Researcher: The target is a surface-anchored protein from Streptomyces, possibly a single domain of it. Its sequence: MRAFTRTRALTVSGSLAAALAVTGLAATPAAAATTLSSGHIDVLDAEFDGSAFHLHVHDESVTPDVEYAPADVTLNVKSAAKTTRPSGTAYNFLGAAGSTVWVLPQDEAAATSKGVIWPGISTEHLTTGVFTNNRVTYTLTGAQYDAAGDGTYEDTTAEFSVYGVSGSGTVTKYYDGGDGFGSADARSFVVGGHNHYNWAFEAAGTYRITFQISGTRTSGGTIPPTTESYIFTVQN

The starting binder is a nanobody: QVQLVESGGALVQPGGSLRLSCAASGFTVIDYNMRWYRQAPGKEREWVAGMRRGSTSTSYEDSVKGRFTISRDDARNTVYLQMNSLKPEDTAVYYCNVFRGRPYWGQGTQVTVSS

The two are predicted to dock like this:
Amino acid sequence: MRAFTRTRALTVSGSLAAALAVTGLAATPAAAATTLSSGHIDVLDAEFDGSAFHLHVHDESVTPDVEYAPADVTLNVKSAAKTTRPSGTAYNFLGAAGSTVWVLPQDEAAATSKGVIWPGISTEHLTTGVFTNNRVTYTLTGAQYDAAGDGTYEDTTAEFSVYGVSGSGTVTKYYDGGDGFGSADARSFVVGGHNHYNWAFEAAGTYRITFQISGTRTSGGTIPPTTESYIFTVQN
Amino acid sequence: QVQLVESGGALVQPGGSLRLSCAASGFTVIDYNMRWYRQAPGKEREWVAGMRRGSTSTSYEDSVKGRFTISRDDARNTVYLQMNSLKPEDTAVYYCNVFRGRPYWGQGTQVTVSS
């Protein structure tokens, strides 16, 4: 009520002062970005609230597990991830034979031995039966590089890829920003799944990698896709 | 020293064709992903086409698919963009790009499509 009586308006007290004055006058500490550098980290981890997807970074390296908004975390690719491109023409998408790459390994033992992130792609928090064919899609929509080192990401494609190697040595590229972004960077995942692949970077520096989650309800409705960006710091 | 020099930009009528060239030095084009970008007045630079290193695999932005073709001449260390069925909205400065430890750009070549 603000009507004739007075004050509603002048008590206004809340409206102009309390919150704004506090925020306007006090320095709010910047939230420190959490840096994740090792352990089982589900980089892509989707939840669905019945209306929209939510993407999180899920840290399973600690007990209890911790979830982060992607904007609140930096994913650190330590220098121990630096290696030489594997031999064979199946790896030409990573650069010339003998070139340097940083790889977060699909193999848990390799990641643990190097003390680096063991990166995951998870649909474990999605409910079966909600989505058509029991599948959702993660799409790589951007891979940018901070060329100036000033925290501004240029609209240039950075060399970033995600690939798997089967027990027989067959290489499958899941995401490859090497020549652009298109339908080849949309990959379908079974709901309730949990997958680990190699995540590769071809230069030290800071990357902004952008992914989208999408899906269709079994009831036939369209769900707005959800897009998030992930900051990776690749150490020389 | 990495250097990219674009050429071939011109004024053309709608429906016309142009071939852009990107002469590269300081690296071998087959060993790197080579890309074309364009920047129209008042707009951000946007990716147009790419060619995957070590292969003939190519990709294109949706609005140019079927009209533009990226190609590579390894003997000349040069990348091309063949542009057919040009439209006024293709008017832009076209840039060649390579990522080799960091992004490198040429100076660009102006394409103007106007009647």
């Amino acid at each position: 009520m603000r009507a004739f009586t007075r004050t509603r308006a002048l008590t206004v007290s809340g409206s102009l002062a309390a919150a704004l004055a506090v925020t306007g006058l006090a320095a709010t500490p910047a939230a420190a970005a959490t840096t994740l550098s090792s352990g089982h980290i589900d980089v892509l981890d989707a939840e669905f609230d019945g209306s929209a997807f939510h993407l999180h970074v899920h840290d399973e390296s600690v007990t209890p597990d911790v979830e982060y908004a992607p904007a609140d975390v930096t994913l650190n690719v330590k220098s121990a991830a630096k290696t030489t491109r594997p031999s064979g023409t199946a790896y030409n998408f990573l650069g010339a034979a003998g070139s340097t790459v940083w790889v977060l390994p699909q193999d848990e033992a390799a990641a643990t031995s190097k003390g680096v992130i063991w990166p995951g792609i998870s649909t474990e928090h999605l409910t079966t039966g909600v989505f058509t064919n029991n599948r959702v899609t993660y799409t790589l929509t951007g891979a940018q590089y901070d060329a100036a080192g000033d925290g501004t990401y240029e609209d240039t494609t950075a060399e970033f890829s995600v690939y798997g190697v089967s027990g027989s040595g067959t290489v499958t590229k899941y995401y490859d920003g090497g020549d652009g972004f298109g339908s080849a960077d949309a990959r379908s995942f079974v709901v309730g799944g949990h997958n680990h692949y190699n995540w590769a970077f071809e230069a030290a520096g800071t990357y902004r990698i952008t992914f989208q989650i999408s899906g269709t309800r079994t009831s036939g409705g369209t769900i707005p896709p959800t897009t998030e960006s992930y900051i990776f710091t690749v150490q020389n | 020293q990495v250097q990219l020099v674009e050429s071939g930009g011109a004024l053309v009528q709608p429906g016309g064709s142009l071939r852009l060239s990107c002469a590269a030095s300081g690296f071998t084009v087959i060993d790197y992903n080579m890309r074309w970008y364009r920047q129209a007045p008042g707009k951000e630079r946007e990716w147009v086409a790419g060619m995957r290193r070590g292969s003939t695999s190519t990709s294109y932005e949706d609005s140019v698919k079927g009209r533009f073709t990226i190609s590579r001449d390894d003997a000349r260390n040069t990348v091309y963009l063949q542009m057919n069925s040009l439209k006024p909205e293709d008017t832009a400065v076209y840039y060649c790009n390579v990522f080799r430890g960091r992004p490198y750009w040429g100076q660009g070549t102006q394409v103007t499509v106007s009647s």

What is the site like?

Modeller: It is largely acidic loops and strands, with some aromatic and small nonpolar side chains. Numbering runs sequentially along each chain, not by an antibody scheme. All structures and outcomes here are computed predictions, plausible but untested.

Researcher: Take tyrosine in place of the binder's Asn33 in CDR1, with asparagine in place of Phe99 in CDR3. Asn33 hydrogen-bonds to target Glu159 and the Gly178 backbone; Phe99 rests against target Tyr145, Ala158, Glu159 and Ala203. Does this variant weaken or strengthen the association?

Modeller: It weakens it greatly in the prediction, leaving no reliable pose. Either swap could be responsible.

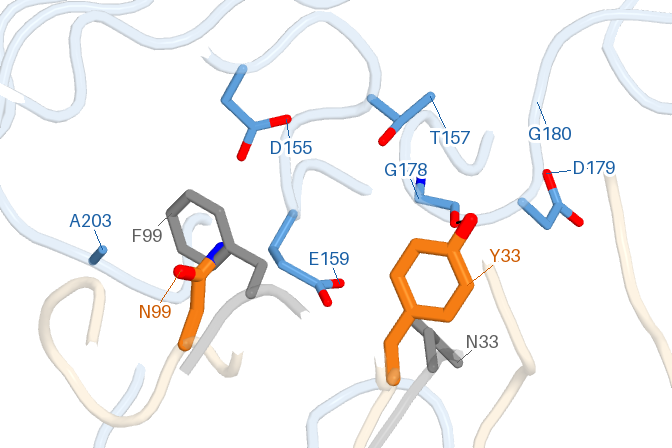
Tyrosine at 33 and asparagine at 99 near target Glu159, Gly178 and Ala203, with old side chains gray, new ones orange and target residues blue. Each close-up shows one of several predicted models, with close polar atoms joined by dashes; the discussion ignores those that don't recur across predictions.

Researcher: Asn97 in CDR3 has no steady contact with the target. How does tyrosine in its place alter recognition?

Modeller: Predicted recognition improves. Tyr97 lies against target Thr156 and Thr157 and hydrogen-bonds to the Thr157 backbone, although binder Pro103 loses touch with Thr156. The larger side chain probably spans a gap that asparagine could not. This becomes the best design so far.

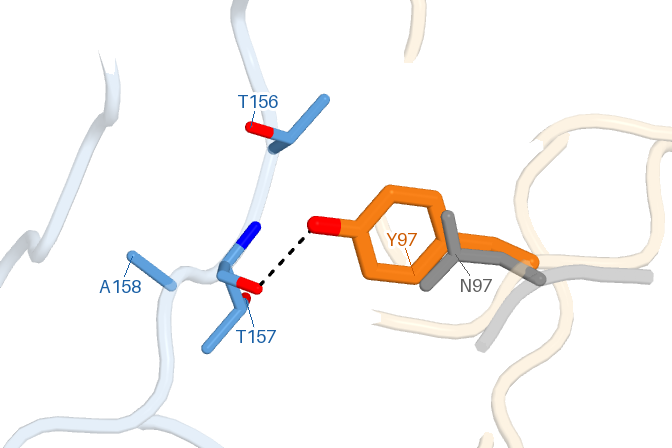
Tyrosine in place of Asn97, beside target Thr156, Thr157 and Ala158.

Researcher: In that design, Asn33 bonds to target Glu159 and touches Gly178. Is glycine in its place a gain, a loss or neutral for binding?

Modeller: A large predicted loss, with no trustworthy pose. Glycine removes the bonding side chain and may also loosen the loop.

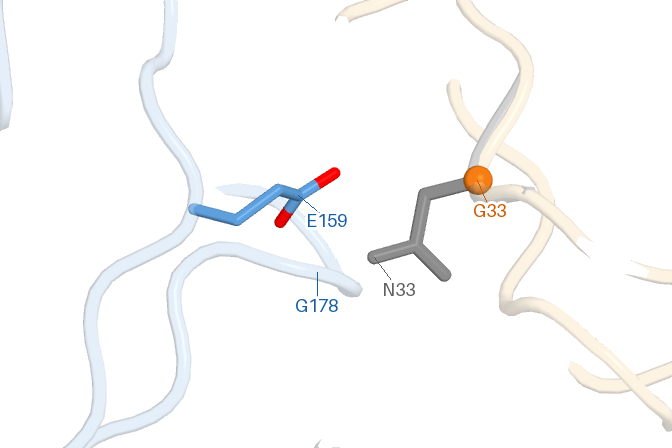
Glycine in place of Asn33, laid onto the earlier design's pose, with target Glu159 and Gly178.

Researcher: Arg52 in CDR2 forms salt bridges with target Asp176 and Asp179, close to the like charge of Lys173. What's the verdict on lysine in its place?

Modeller: Neutral: predicted binding is about the same. Lysine keeps the Asp176 bridge and still touches Asp179, so the bridge to Asp179 seems dispensable. A new salt bridge from binder Arg53 to target Glu159 may compensate. Arg52 stays.

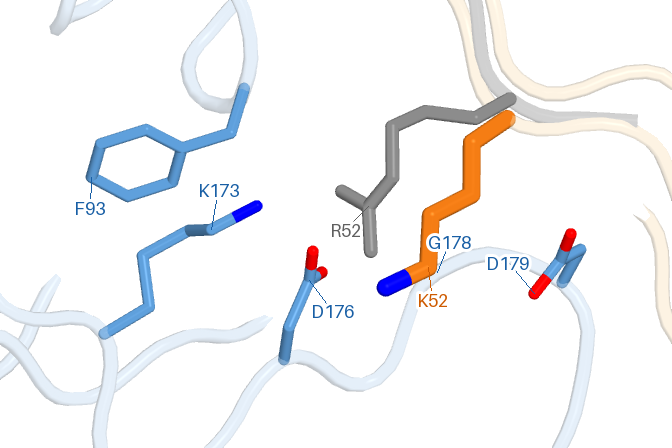
Lysine in place of Arg52, near target Lys173, Asp176 and Asp179.

Researcher: With aspartate in place of Asn33, the partner of target Glu159, does the binder still hold on as well?

Modeller: No, it is predicted to hold far less well, and no clear pose emerges. Aspartate is similar in size, but its negative charge probably repels Glu159.

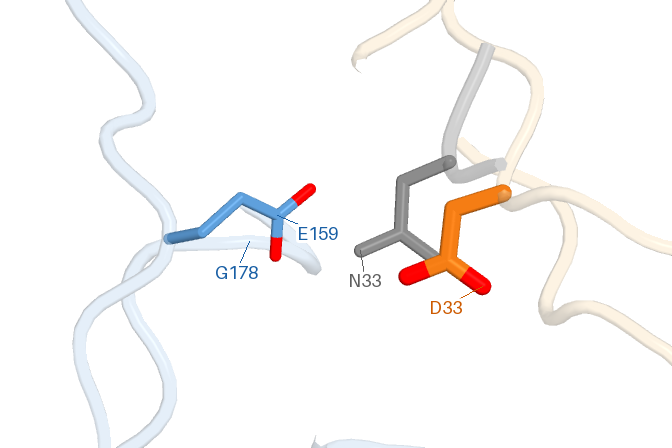
Aspartate in place of Asn33, with target Glu159 and Gly178.

Researcher: Arg53 in CDR2 forms a salt bridge with target Glu202, bonds to the Phe93 backbone and lies along Leu94 and Gly95. Is histidine in its place likely to gain or lose affinity?

Modeller: It is expected to lose a great deal, and its placement is uncertain. Histidine is shorter and mostly uncharged, so it probably cannot reproduce those links.

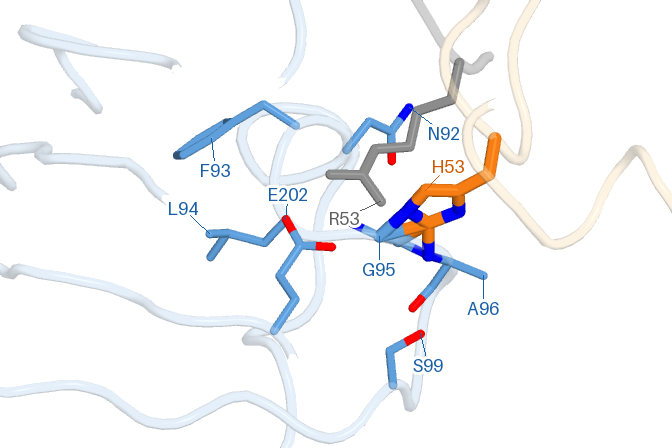
Histidine in place of Arg53, with target Phe93, Leu94, Gly95 and Glu202.

Researcher: Does leucine in place of that same Arg53 weaken or strengthen the association?

Modeller: It weakens the modelled association. Leucine touches target Asn92 and Gly95 but offers neither the salt bridge nor the backbone bond, and binder Asn33 loses its hold on Glu159. Nonpolar contact alone seems a poor substitute.

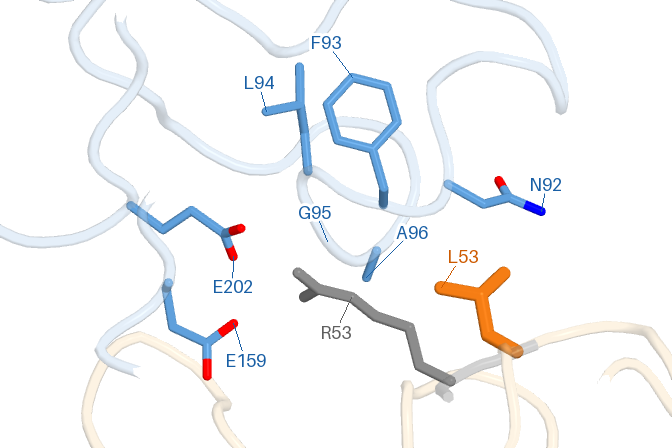
Leucine in place of Arg53, with target Asn92, Gly95 and Glu202.

Researcher: In CDR3, Arg100 has no steady target contact, and Gly101 only grazes target Tyr145 and Ala203. How does alanine in place of Arg100, with aspartate in place of Gly101, alter recognition?

Modeller: Recognition is predicted to improve. Ala100 brushes target Glu202 and Ala203, Asp101 remains peripheral, and binder Phe99 now reaches target Tyr207. The loop may settle more favourably, but these light contacts explain little, and neither swap can be credited alone. Both carry forward.

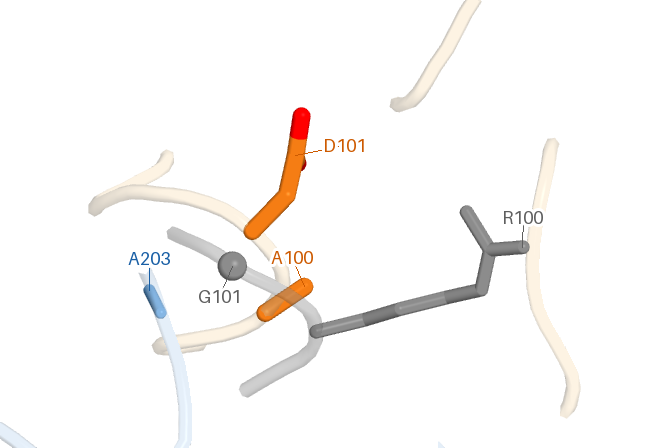
Alanine in place of Arg100 and aspartate in place of Gly101, near target Ala203.

Researcher: Ser59 in CDR2 hydrogen-bonds to the backbone of target Asp179. Would you label tyrosine in its place a gain, a loss or neutral?

Modeller: A predicted gain. Tyr59 gives up that bond and leans against Asp179 instead. The ring's broad surface is probably worth more here than serine's hydrogen bond. It joins the best design so far.

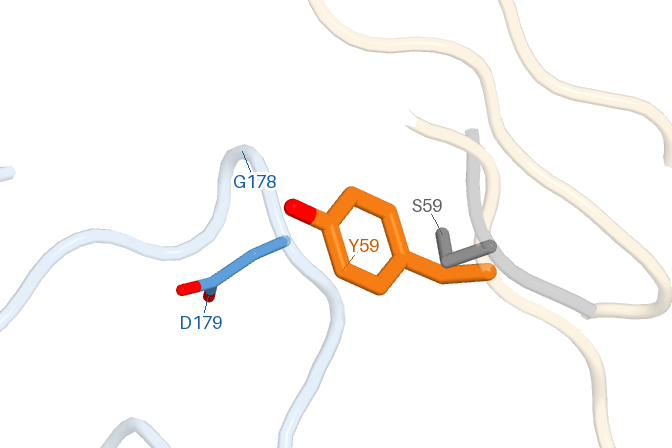
Tyrosine in place of Ser59, beside target Gly178 and Asp179.

Researcher: Phe99 now sits among target Tyr145, Ala158, Glu159, Ala203 and Tyr207, while Pro103, also in CDR3, meets target Tyr145 and Ala147. What's the verdict on tyrosine in place of Phe99 with glutamate in place of Pro103?

Modeller: Unfavourable, with much weaker predicted binding and no dependable pose. Both swaps add polarity against a mostly nonpolar patch, but this variant cannot separate their effects.

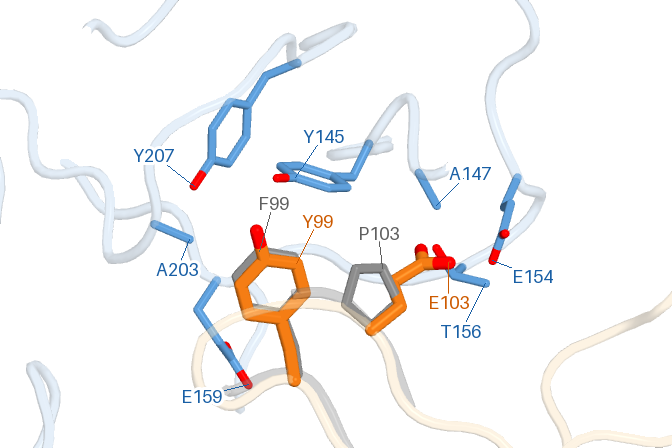
Tyrosine at 99 and glutamate at 103, laid onto the earlier design's pose, with target Tyr145, Ala147, Ala203 and Tyr207.

Researcher: Take asparagine in place of Tyr59, which touches target Asp179, plus tyrosine in place of Phe99 in that patch. Does this variant hold on as well as the best design so far?

Modeller: No, its computed hold is far weaker, and the binder shifts. Asn59 bonds to target Thr157, while Tyr99 meets target Ala203 and Ala204 and bonds to Asn236. Binder Asn33 trades Glu159 for Glu202. The new contacts apparently fail to replace the old arrangement, and either swap might cause the shift.

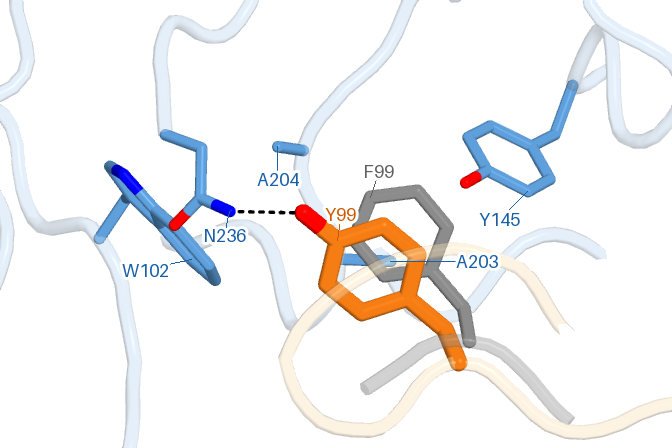
Tyrosine in place of Phe99, with the old binder laid onto the new pose, near target Ala203, Ala204 and Asn236.

Researcher: Is tyrosine in place of Phe99 alone, amid target Tyr145, Ala203 and Tyr207, likely to gain or lose affinity?

Modeller: Likely to lose heavily, by prediction, with no convincing pose. The only addition is a hydroxyl, which probably lacks room or a bonding partner in that pocket. This swap could by itself account for both paired results containing it.

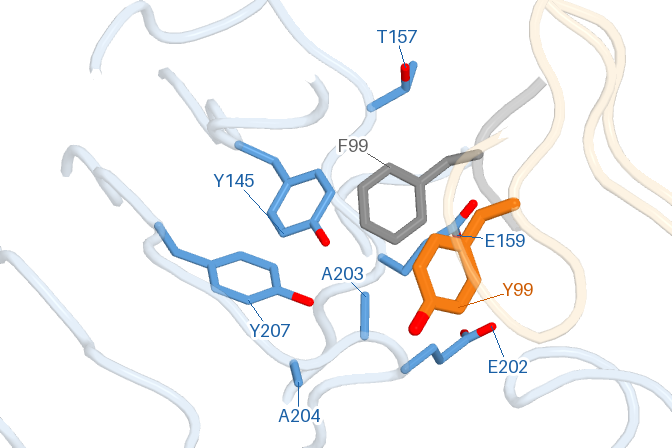
Tyrosine in place of Phe99, with target Tyr145, Glu159, Ala203 and Tyr207.

Researcher: Does tyrosine in place of Arg52, which bridges to target Asp176 and Asp179, weaken or strengthen the association?

Modeller: It is predicted to do neither. Tyrosine hydrogen-bonds to target Lys173 and Asp176 and lies over Asp176, Gly178 and Asp179. Positive charge therefore seems optional if other contacts replace it. Arg52 is retained.

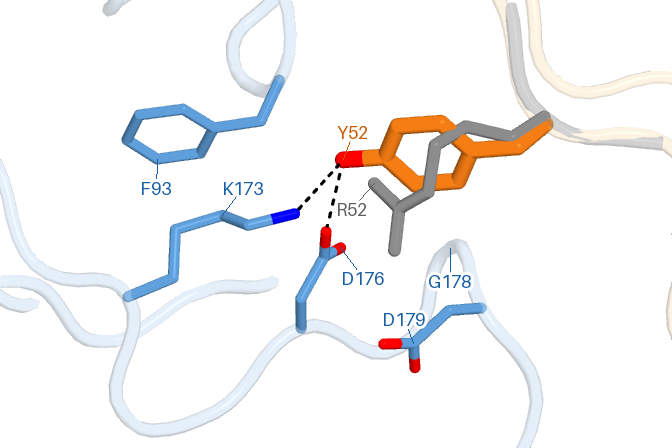
Tyrosine in place of Arg52, near target Lys173, Asp176, Gly178 and Asp179.

Researcher: How does asparagine in place of Arg52, beside those same aspartates, alter recognition?

Modeller: Modelled recognition worsens sharply. Asparagine touches target Asp179 but not Asp176. Arginine, lysine and tyrosine all reach Asp176, which suggests that length matters more than charge.

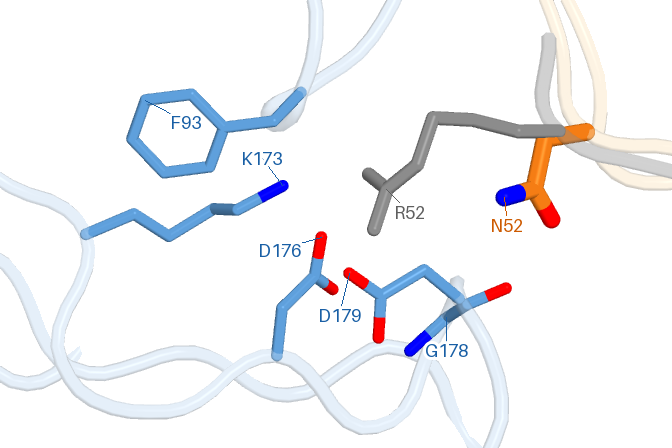
Asparagine in place of Arg52, with target Lys173, Asp176 and Asp179.

Researcher: Consider lysine in place of Arg53, the partner of target Phe93 and Glu202, with tyrosine in place of Phe99, beside target Tyr145 and Tyr207. Gain, loss or neutral?

Modeller: A large computed loss, without a credible pose. Tyr99 alone does similar harm, so this says little about lysine at 53.

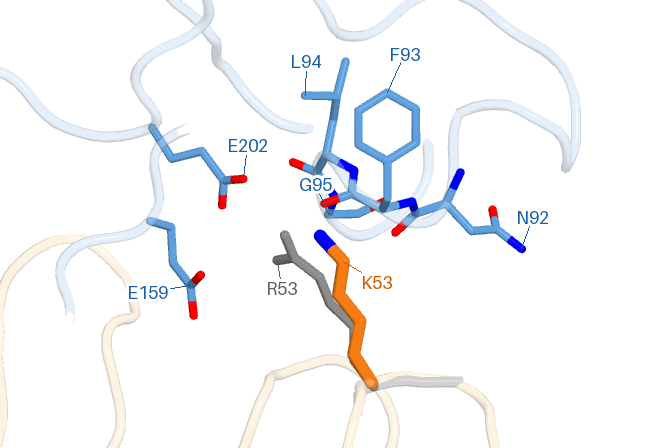
Lysine in place of Arg53, laid onto the earlier design's pose, with target Phe93, Gly95 and Glu202.

Researcher: Which design is best overall?

Modeller: The one carrying Tyr59, Tyr97, Ala100 and Asp101: QVQLVESGGALVQPGGSLRLSCAASGFTVIDYNMRWYRQAPGKEREWVAGMRRGSTSTYYEDSVKGRFTISRDDARNTVYLQMNSLKPEDTAVYYCYVFADRPYWGQGTQVTVSS

It is predicted to bind far better than the start, with moderate confidence in its interface.

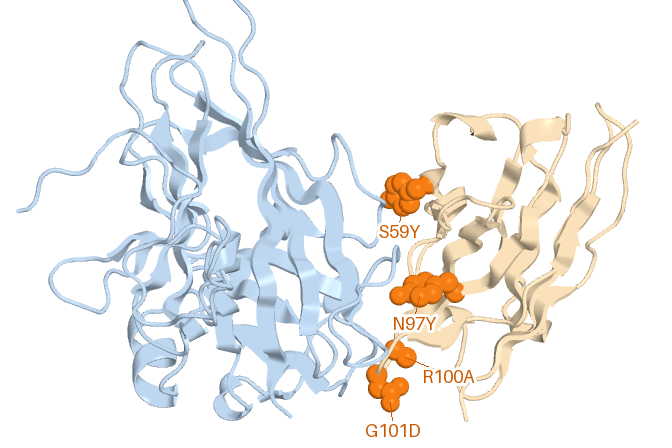
The whole final complex, with the target pale blue, the binder pale orange and side chains that differ from the start as orange spheres.

Researcher: What does this target want from a binder?

Modeller: The predictions favour neutral, hydrogen-bonding asparagine at binder position 33, facing target Glu159; arginine at 53, linking target Glu202 and the Phe93 backbone; and phenylalanine at 99, against target Tyr145 and Tyr207. Position 52 accepts several side chains long enough to bond with target Asp176. Tyrosines at 59 and 97 add useful surface against target Asp179 and the Thr156 and Thr157 stretch, respectively, and Ala100 with Asp101 is favoured as a pair. Binder Arg35, Tyr37 and Trp105 also contact the target, though no variant tests them.

The predictions argue against glycine or negative charge at 33, a short side chain at 52, histidine or leucine at 53, and a hydroxyl on the ring at 99.